Mutating an antibody Fv against a Hymenobacter DUF5675 family protein

The surface this antibody covers has two parts: a pair of strands joined by a loop, and a neighboring hydrophobic patch on a helix. It belongs to the target, a DUF5675 family protein from Hymenobacter.

Target sequence: MKTATLVVTRKWLSKKCTVGQLTLNGILFCYTLEDVVRKSGEAKVHSATAIPAGTYPVILNISNRFKKLMPLVQNVPGFAGVRIHPGNTAADTQGCLLVGLSKMQTNDKIYNSQAAYEQLMAKLVEFDRITLTIQ

Starting Fv: VH: QVQLQESGPGLVKPSETLSLTCAVSGYSIAPGVLYGWIRQPPGKGLEWIGSILKNGYTDYNPSLKSRVTISVDTSKNQFSLKLSSVTAADTAVYYCAGIDFLPSYSENWGQGTLVTVSS VL: QSVLTQPPSVSAAPGQKVTISCSGSSSNIGRSPVSWYQQLPGTAPKRLIYDNNKRPSGIPDRFSGSKSGTSATLGITGLQTGDEADYYCGTGDRSTYEVFGGGTKLEIK

Predicted structure:
Amino acid sequence: MKTATLVVTRKWLSKKCTVGQLTLNGILFCYTLEDVVRKSGEAKVHSATAIPAGTYPVILNISNRFKKLMPLVQNVPGFAGVRIHPGNTAADTQGCLLVGLSKMQTNDKIYNSQAAYEQLMAKLVEFDRITLTIQ
Amino acid sequence: QVQLQESGPGLVKPSETLSLTCAVSGYSIAPGVLYGWIRQPPGKGLEWIGSILKNGYTDYNPSLKSRVTISVDTSKNQFSLKLSSVTAADTAVYYCAGIDFLPSYSENWGQGTLVTVSS
Amino acid sequence: QSVLTQPPSVSAAPGQKVTISCSGSSSNIGRSPVSWYQQLPGTAPKRLIYDNNKRPSGIPDRFSGSKSGTSATLGITGLQTGDEADYYCGTGDRSTYEVFGGGTKLEIK
Repeated sequence: MKTATLVVTRKWLSKKCTVGQLTLNGILFCYTLEDVVRKSGEAKVHSATAIPAGTYPVILNISNRFKKLMPLVQNVPGFAGVRIHPGNTAADTQGCLLVGLSKMQTNDKIYNSQAAYEQLMAKLVEFDRITLTIQ
Repeated sequence: QVQLQESGPGLVKPSETLSLTCAVSGYSIAPGVLYGWIRQPPGKGLEWIGSILKNGYTDYNPSLKSRVTISVDTSKNQFSLKLSSVTAADTAVYYCAGIDFLPSYSENWGQGTLVTVSS
Repeated sequence: QSVLTQPPSVSAAPGQKVTISCSGSSSNIGRSPVSWYQQLPGTAPKRLIYDNNKRPSGIPDRFSGSKSGTSATLGITGLQTGDEADYYCGTGDRSTYEVFGGGTKLEIK
């Protein structure tokens, strides 16, 4: 059984978004962008709140909305339909995890998201099991 | 070169189960490819039936879901369609297809096979 | 009736251009990428356009696609007699990977 362990380390947290780094089996792979991380006691903002830190199973299946094979992050408390997909800014995420090859210096945008996504998917399809840890 | 070929009975009686197999040749069934079934009644348009991934995950057209089973057999390099309780409305050319999303979008279709539902 | 509405036919002369429309709703074209398929007589369909405006490898650039709101358009320039076919739009809907339009017959006169 071949396992992909994805770890997102949230590094640049702001009131606009959250930028981090993704490793695949311990090797730095790309940057990430999520919605704002909200603290315990802050109001959740629908479609603008990053998912809770934790470890989640991930499956690959077809998104009818995006008409492509995509990672689906499972068992996320309070969220449904959380995916890893291409996108550049917080406006693109709606609770999902975006990937990019580079980031803006101000940490509110990522770049080359389609290429990062395709490179990630090319690796993920070779594994039998996928987990995602957000930290 | 990837090739897909449908096989199965060309005539099925009403109320019985339509059963088709798609043989994949040229490459092994791959985890990054969506394997699907599409049908076309004679002289009419296309209808998506459903699909399967190598890992067994399926997606079915809701109008057919109660009657459809799609399965994959990696040891035979085949995937299949079963459609239960058929009627004359299920008479169509049935196509199998493989949709590869990586690295660039590509797809291969079988030539299609006519299945007639008649007593 | 098809979920996506296409004209039943269009015609043009060799060398001209043509557009084929596809009308849907907010539950399909309005939220999901559009594909276009060519079906030559007696053959299986072939995807010409995916993701609204992208061409699979081997599809010439005289085929183009666009999407605005709940409508999509296939454009074909430099028409050749070999382009005579049925053309289908398709897109995702909430619960299925693909819903197809009713098809448009292109006649080259």

Residues are numbered sequentially along each chain, not by an antibody scheme. All structures and binding outcomes here come from prediction, not measurement. Each candidate is made from the current lead and compared with it, beginning with the starting Fv.

Light-chain Asp93, in CDR-L3, only grazes target Asn64. Should Asp93→Glu be avoided?

Result: Yes, predicted binding drops sharply. The candidate has no reliable pose, so contacts cannot explain the loss. Since the charge is unchanged, the extra length of glutamate may be what the loop cannot accommodate.

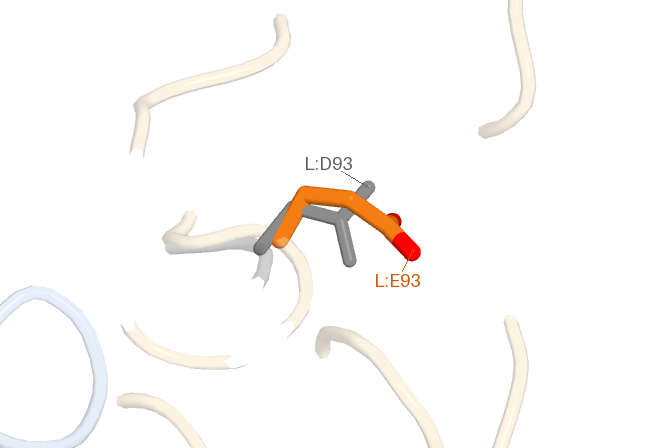
Light-chain Asp93→Glu is laid onto the earlier pose, old side chain gray and new one orange, with target residues (blue in the close-ups) too distant to draw. Throughout, dashed lines are the polar contacts of just the one model drawn; the discussion ignores those that don't recur across predictions.

Light-chain Glu98, also in CDR-L3, forms a salt bridge with target Lys67. What does Glu98→Gln do to affinity for the target?

Result: Nothing meaningful; predicted affinity holds steady, and the lead keeps glutamate. Glutamine hydrogen-bonds to Lys67, and light-chain Arg47 no longer holds its positive charge near that lysine. Together these changes may make up for the salt bridge.

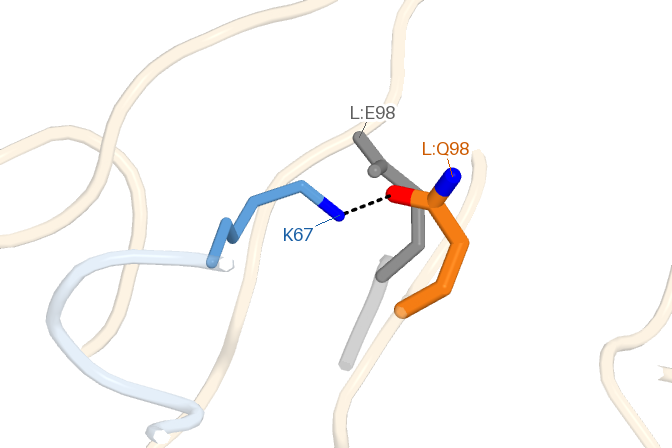
Light-chain Glu98→Gln is shown with target Lys67.

Heavy-chain Leu53, in CDR-H2, rests against target Leu69. If the Leu53→Gly variant were made, would it lose grip on the target?

Result: No, its modelled grip stays about the same, and the mutation is not carried forward. Glycine makes no consistent target contact, while heavy-chain Asp59 now meets target Ile62. Either the leucine contributes little here or the new contact compensates.

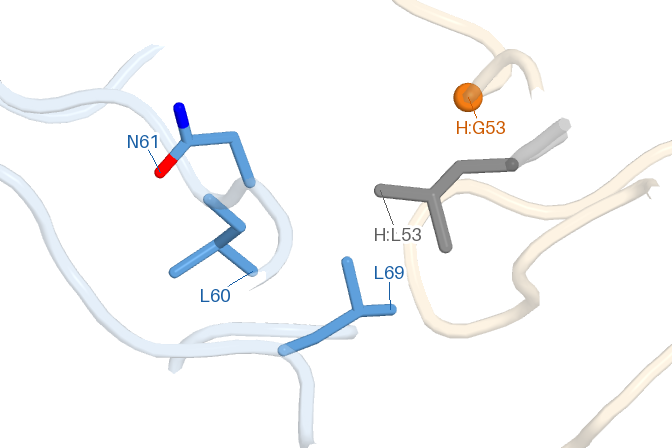
Heavy-chain Leu53→Gly is shown with target Leu60, Asn61 and Leu69.

Light-chain Pro33, in CDR-L1, lies against target Phe66 and Lys67. Should Pro33→Ala be avoided?

Result: Not necessarily; it is predicted to be neutral, and proline stays. Alanine keeps both contacts and adds a backbone-to-backbone hydrogen bond with target Arg65. Heavy-chain Tyr105 and light-chain Asp93 gain hydrogen bonds to target Lys67 and Asn64, respectively. However, Arg65 loses its contact with light-chain Arg31 and its hydrogen bond with light-chain Ser32, so gains and losses may cancel.

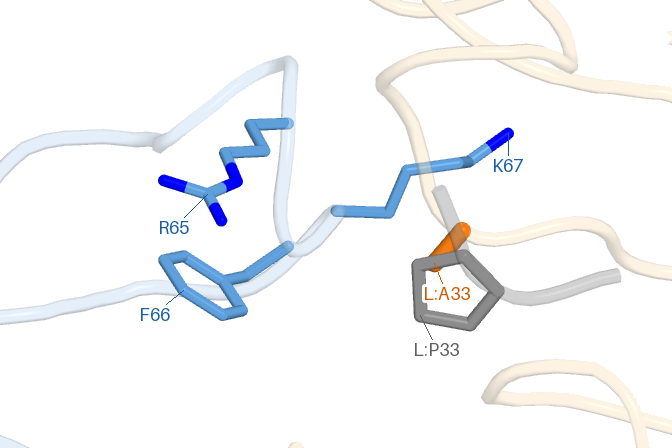
Light-chain Pro33→Ala is shown with target Arg65, Phe66 and Lys67.

Light-chain Gly92, in CDR-L3, brushes target Asn64 and Lys67. Would a Gly92→Leu variant lose grip on the target?

Result: Yes, its predicted grip loosens greatly, and no dependable complex emerges. Glycine takes little room and permits backbone angles that other residues resist, so leucine may crowd the interface or distort the loop.

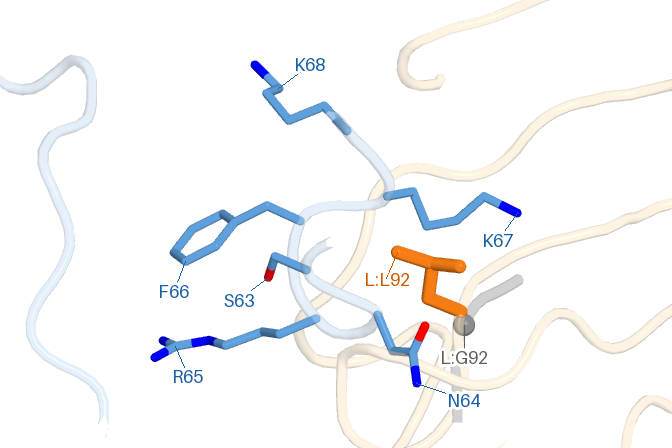
Light-chain Gly92→Leu is laid onto the earlier pose beside target Ser63 through Lys68.

Light-chain Arg94, in CDR-L3, makes only faint contact with target Asn64. What does Arg94→Tyr do to affinity?

Result: It raises predicted affinity, and this candidate becomes the current lead. Tyrosine touches Asn64 just as faintly, so the contacts do not explain the gain. One possibility is that shedding a positive charge helps against a target surface bearing Arg65, Lys67 and Lys68.

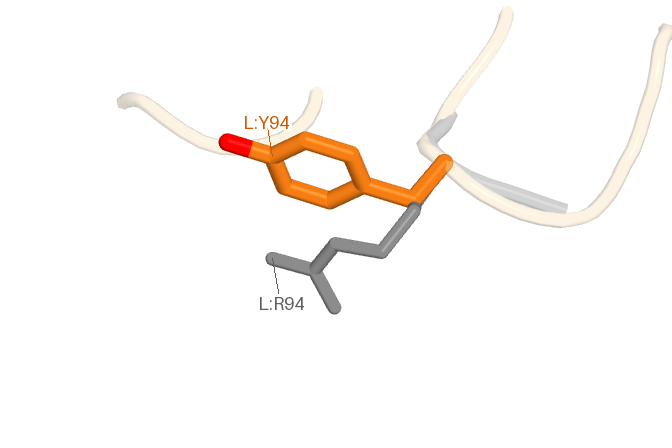
Light-chain Arg94→Tyr is shown with no target residue near enough to draw.

Light-chain Ser95, next along the loop, also skims target Asn64. Should Ser95→Asn be avoided?

Result: Yes, computed binding falls steeply, leaving no trustworthy pose to inspect. Both side chains are polar, so the trouble may lie in asparagine's greater size or different backbone preferences.

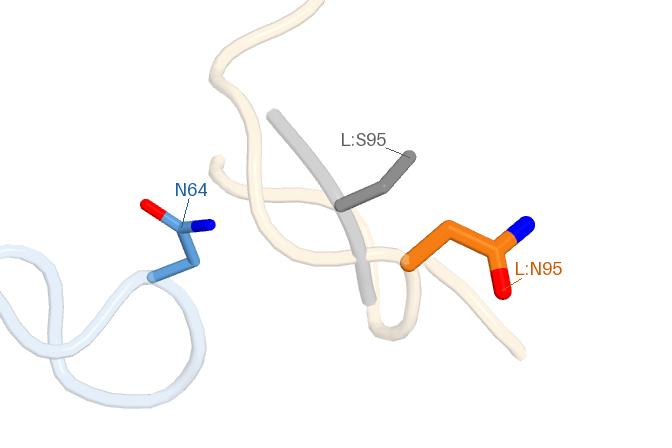
Light-chain Ser95→Asn is laid onto the earlier pose beside target Asn64.

Heavy-chain Tyr57, in CDR-H2, leans on target Ile59. What does Tyr57→Trp do to affinity?

Result: Modelled affinity rises, and the mutation joins light-chain Tyr94 in the current lead. Tryptophan lies against target Asn61 and Ile62 instead of Ile59. Its broader ring system probably covers this strand better, reaching an isoleucine that heavy-chain Leu34 and Phe101 and light-chain Tyr97 already contact.

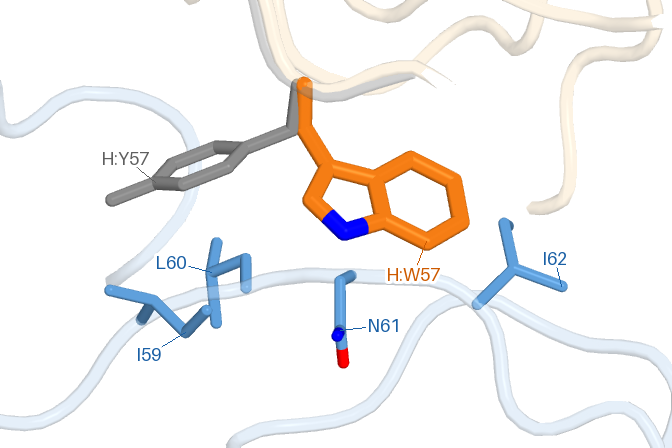
Heavy-chain Tyr57→Trp is shown with target Ile59, Leu60, Asn61 and Ile62.

Light-chain Tyr97, in CDR-L3, presses against target Ile62 and Lys67, and its backbone hydrogen-bonds to that lysine. If the Tyr97→Glu variant were made, would it lose grip?

Result: Yes, its grip is predicted to loosen drastically, and it cannot be placed on the target with confidence. An acid near a lysine looks attractive, but glutamate probably cannot replace the broad ring that covers the isoleucine and the lysine's hydrocarbon stem.

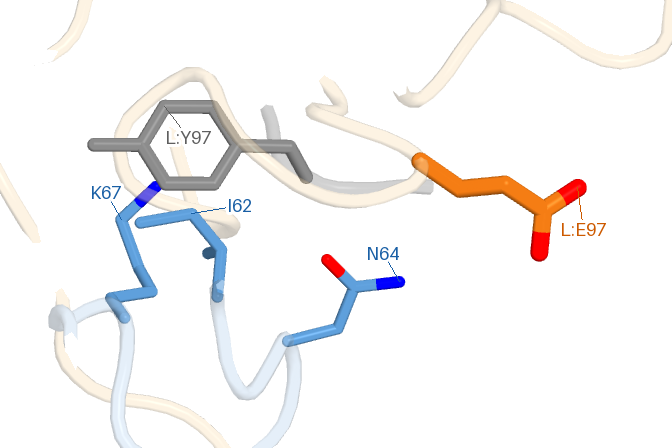
Light-chain Tyr97→Glu is laid onto the earlier pose beside target Ile62, Asn64 and Lys67.

Light-chain Arg31, in CDR-L1, sits against target Arg65, bringing two positive charges together. Should Arg31→Tyr be avoided?

Result: No, it boosts predicted binding and enters the current lead. Tyrosine contacts both target Asn64 and Arg65. The backbone of light-chain Asp93 gains a hydrogen bond to Asn64, while light-chain Ser32 loses one to the Arg65 backbone. The likely benefit is that a neutral ring removes the repulsion while still giving the arginine a surface to lie on.

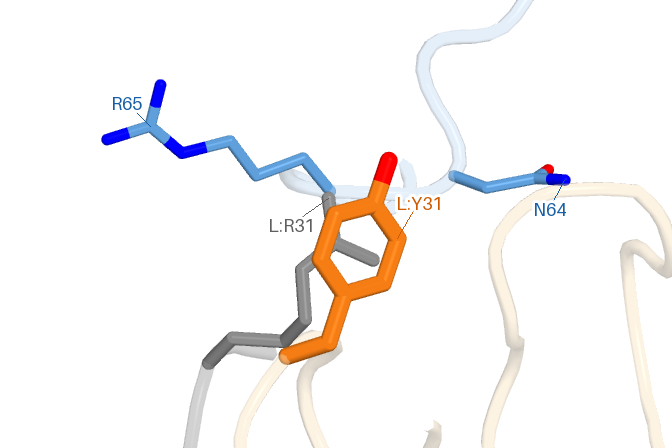
Light-chain Arg31→Tyr is shown with target Asn64 and Arg65.

Light-chain Pro33 still contacts target Phe66 and Lys67 in this lead. What does Pro33→Leu do to affinity?

Result: Nothing of note; computed affinity is about level, and proline is retained. Leucine keeps both contacts, light-chain Ser32 touches target Arg65 and bonds to its backbone, and the light-chain Tyr97 backbone bonds to target Asn64. Proline, alanine and leucine all seem to supply enough nonpolar surface, and the added hydrogen bonds bring no evident gain.

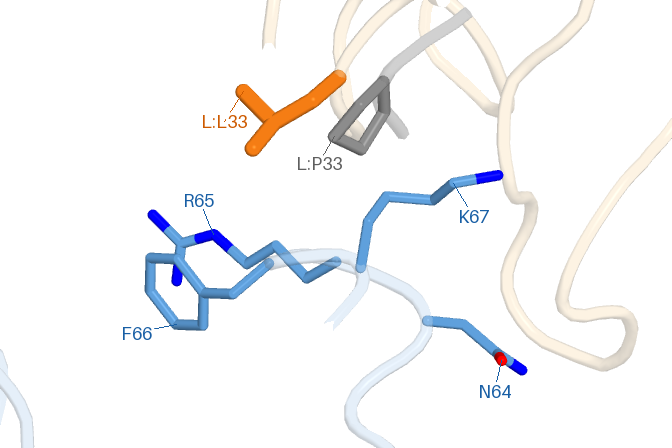
Light-chain Pro33→Leu is shown with target Asn64, Arg65, Phe66 and Lys67.

Heavy-chain Trp57 covers target Asn61 and Ile62. Would the Trp57→Tyr variant lose grip on the target?

Result: Yes, its modelled grip loosens, so tryptophan stays. The restored tyrosine touches and hydrogen-bonds to Asn61 but gives up Ile62, and heavy-chain Asn55 loses its hydrogen bond to the backbone of target Leu60. Both directions of this swap favor tryptophan, suggesting that ring area matters more here than a hydroxyl group.

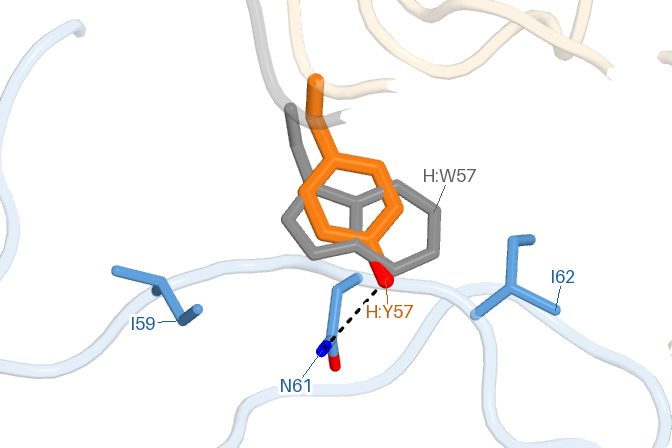
Heavy-chain Trp57→Tyr is shown with target Ile59, Asn61 and Ile62.

Light-chain Gly92 now has just a glancing contact with target Lys67. Should Gly92→Asp be avoided?

Result: Yes, predicted binding drops severely despite the nearby positive charge, and no reliable pose is found. With an acidic and a hydrophobic replacement both faring badly, the position probably needs glycine's small size or backbone freedom.

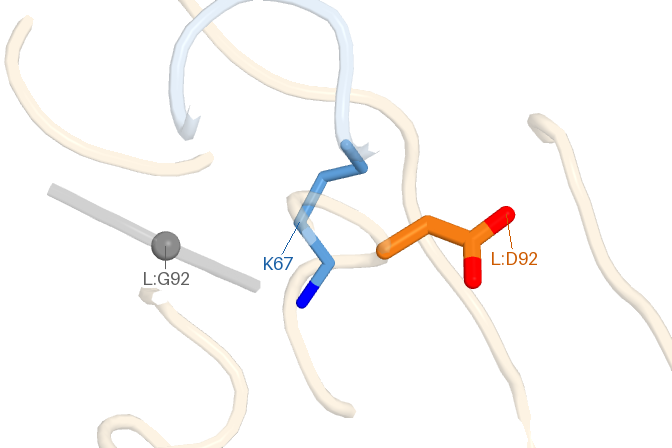
Light-chain Gly92→Asp is laid onto the earlier pose beside target Lys67.

Heavy-chain Leu34, in CDR-H1, nestles against target Ile62. What does Leu34→Pro do to affinity?

Result: It lowers predicted affinity greatly, and the binding pose becomes uncertain. Proline has a shorter reach, restricts the backbone and lacks an amide hydrogen. Lost hydrophobic contact, a distorted backbone or both could be responsible.

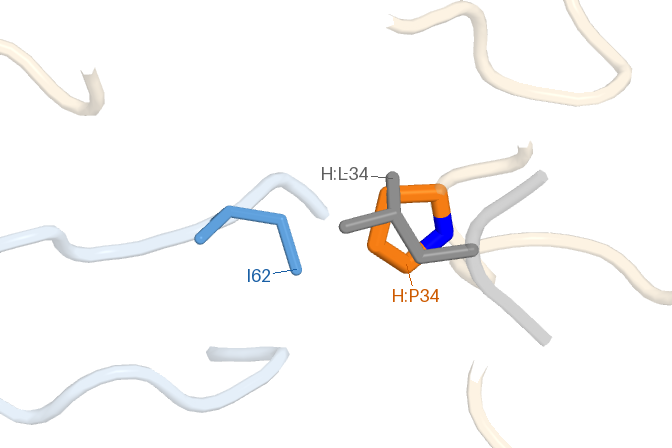
Heavy-chain Leu34→Pro is laid onto the earlier pose beside target Ile62.

Heavy-chain Gly32, also in CDR-H1, scarcely reaches target Leu69. If the Gly32→Ser variant were made, would it lose grip?

Result: No, its grip is expected to tighten, and this candidate becomes the current lead. Serine only grazes target Leu69 and Val125, which hardly explains the gain. It may steady the loop or fill a little space between the target's strand and helix.

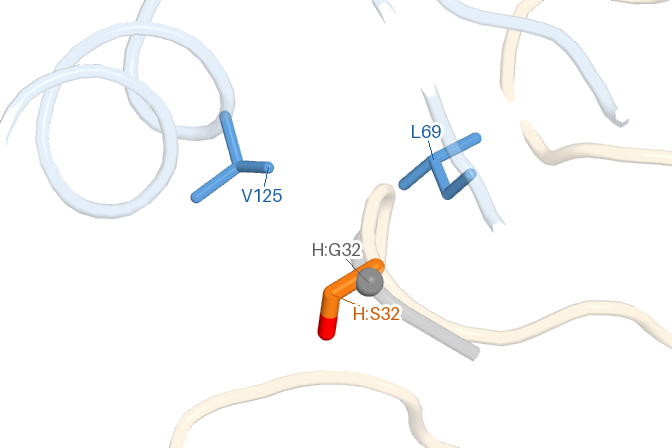
Heavy-chain Gly32→Ser is shown with target Leu69 and Val125.

Heavy-chain Leu53 now lies against both target Asn61 and Leu69. Should Leu53→Asn be avoided?

Result: Yes, modelled binding drops by a wide margin. Asparagine gives up that packing and hydrogen-bonds to the backbone of target Leu60, while heavy-chain Asn55 loses its own bond there. Heavy-chain Ser32 settles against target Val125 and the light-chain Tyr97 backbone bonds to target Asn64, without rescuing the candidate. Because glycine is tolerated in the starting Fv, losing leucine may matter less than placing a polar amide beside a hydrophobic patch, where it competes with its neighbor.

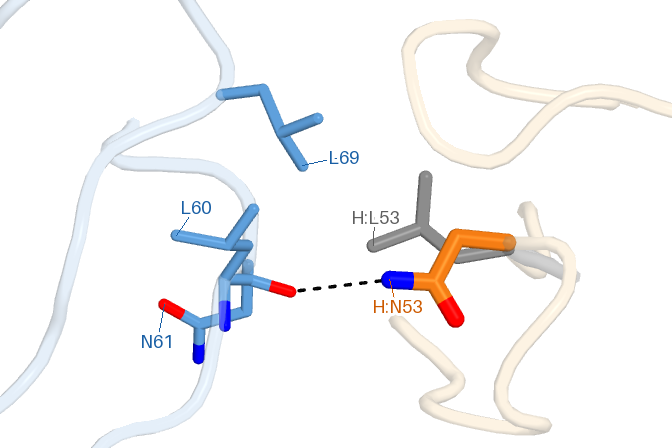
Heavy-chain Leu53→Asn is shown with target Leu60, Asn61 and Leu69.

Light-chain Tyr97 still spans target Ile62 and Lys67, with its backbone bonded to the lysine. What does Tyr97→His do to affinity?

Result: It lowers predicted affinity, so tyrosine remains. Histidine merely brushes target Ile62, Asn64 and Lys67, and the backbone hydrogen bond is gone. Like glutamate, this smaller, more polar ring seems unable to supply tyrosine's packing surface, though its penalty is milder.

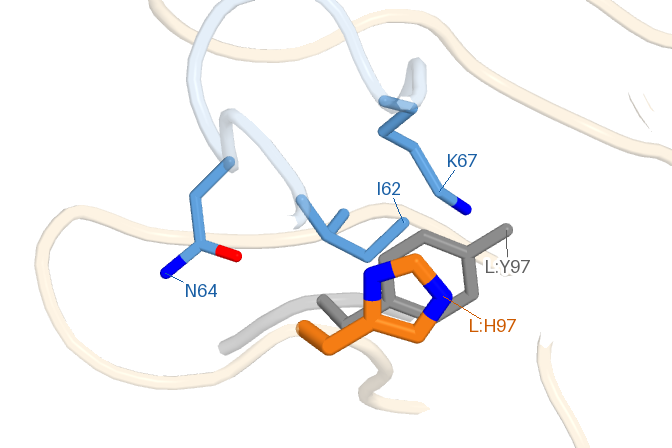
Light-chain Tyr97→His is shown with target Ile62, Asn64 and Lys67.

The best design overall carries heavy-chain Gly32→Ser/Tyr57→Trp and light-chain Arg31→Tyr/Arg94→Tyr. It is predicted to bind far better than the starting Fv, and its interface is modelled with confidence.

Final Fv: VH: QVQLQESGPGLVKPSETLSLTCAVSGYSIAPSVLYGWIRQPPGKGLEWIGSILKNGWTDYNPSLKSRVTISVDTSKNQFSLKLSSVTAADTAVYYCAGIDFLPSYSENWGQGTLVTVSS VL: QSVLTQPPSVSAAPGQKVTISCSGSSSNIGYSPVSWYQQLPGTAPKRLIYDNNKRPSGIPDRFSGSKSGTSATLGITGLQTGDEADYYCGTGDYSTYEVFGGGTKLEIK

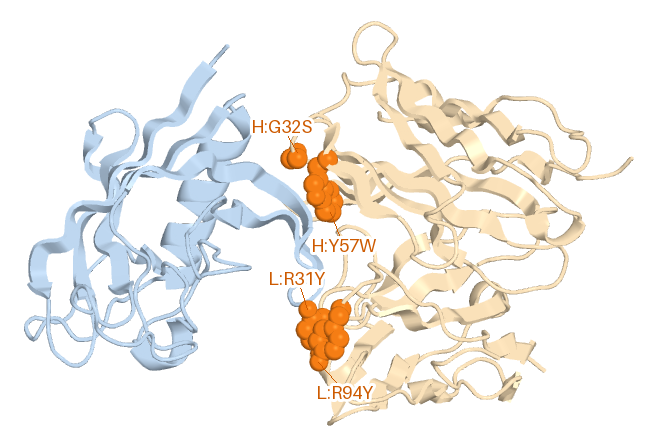
The whole final complex is shown with the target pale blue, the binder pale orange and the side chains that differ from the start as orange spheres.

The predictions favor a binder that surrounds target Ile62 with large nonpolar side chains: heavy-chain Leu34, Trp57 and Phe101, and light-chain Tyr97. Tryptophan outperforms tyrosine at heavy-chain 57, and tyrosine outperforms histidine and glutamate at light-chain 97. Heavy-chain Leu102 covers target Met121 and Val125, with heavy-chain Pro31 also on Val125, although these two positions and Phe101 are untested.

Around the target's basic loop, the predictions prefer tyrosine to arginine at light-chain 31 and 94. Target Lys67 accepts either glutamate or glutamine at light-chain 98, and light-chain 33 accepts nonpolar residues of several sizes. Toward the helix, serine is preferred to glycine at heavy-chain 32.

The changes to avoid, by these predictions, include proline at heavy-chain 34, asparagine at heavy-chain 53, and larger side chains at light-chain Gly92, Asp93 and Ser95. Those three CDR-L3 residues make little contact with the target, yet every replacement tried is very costly, probably because they hold the loop in the shape this surface needs.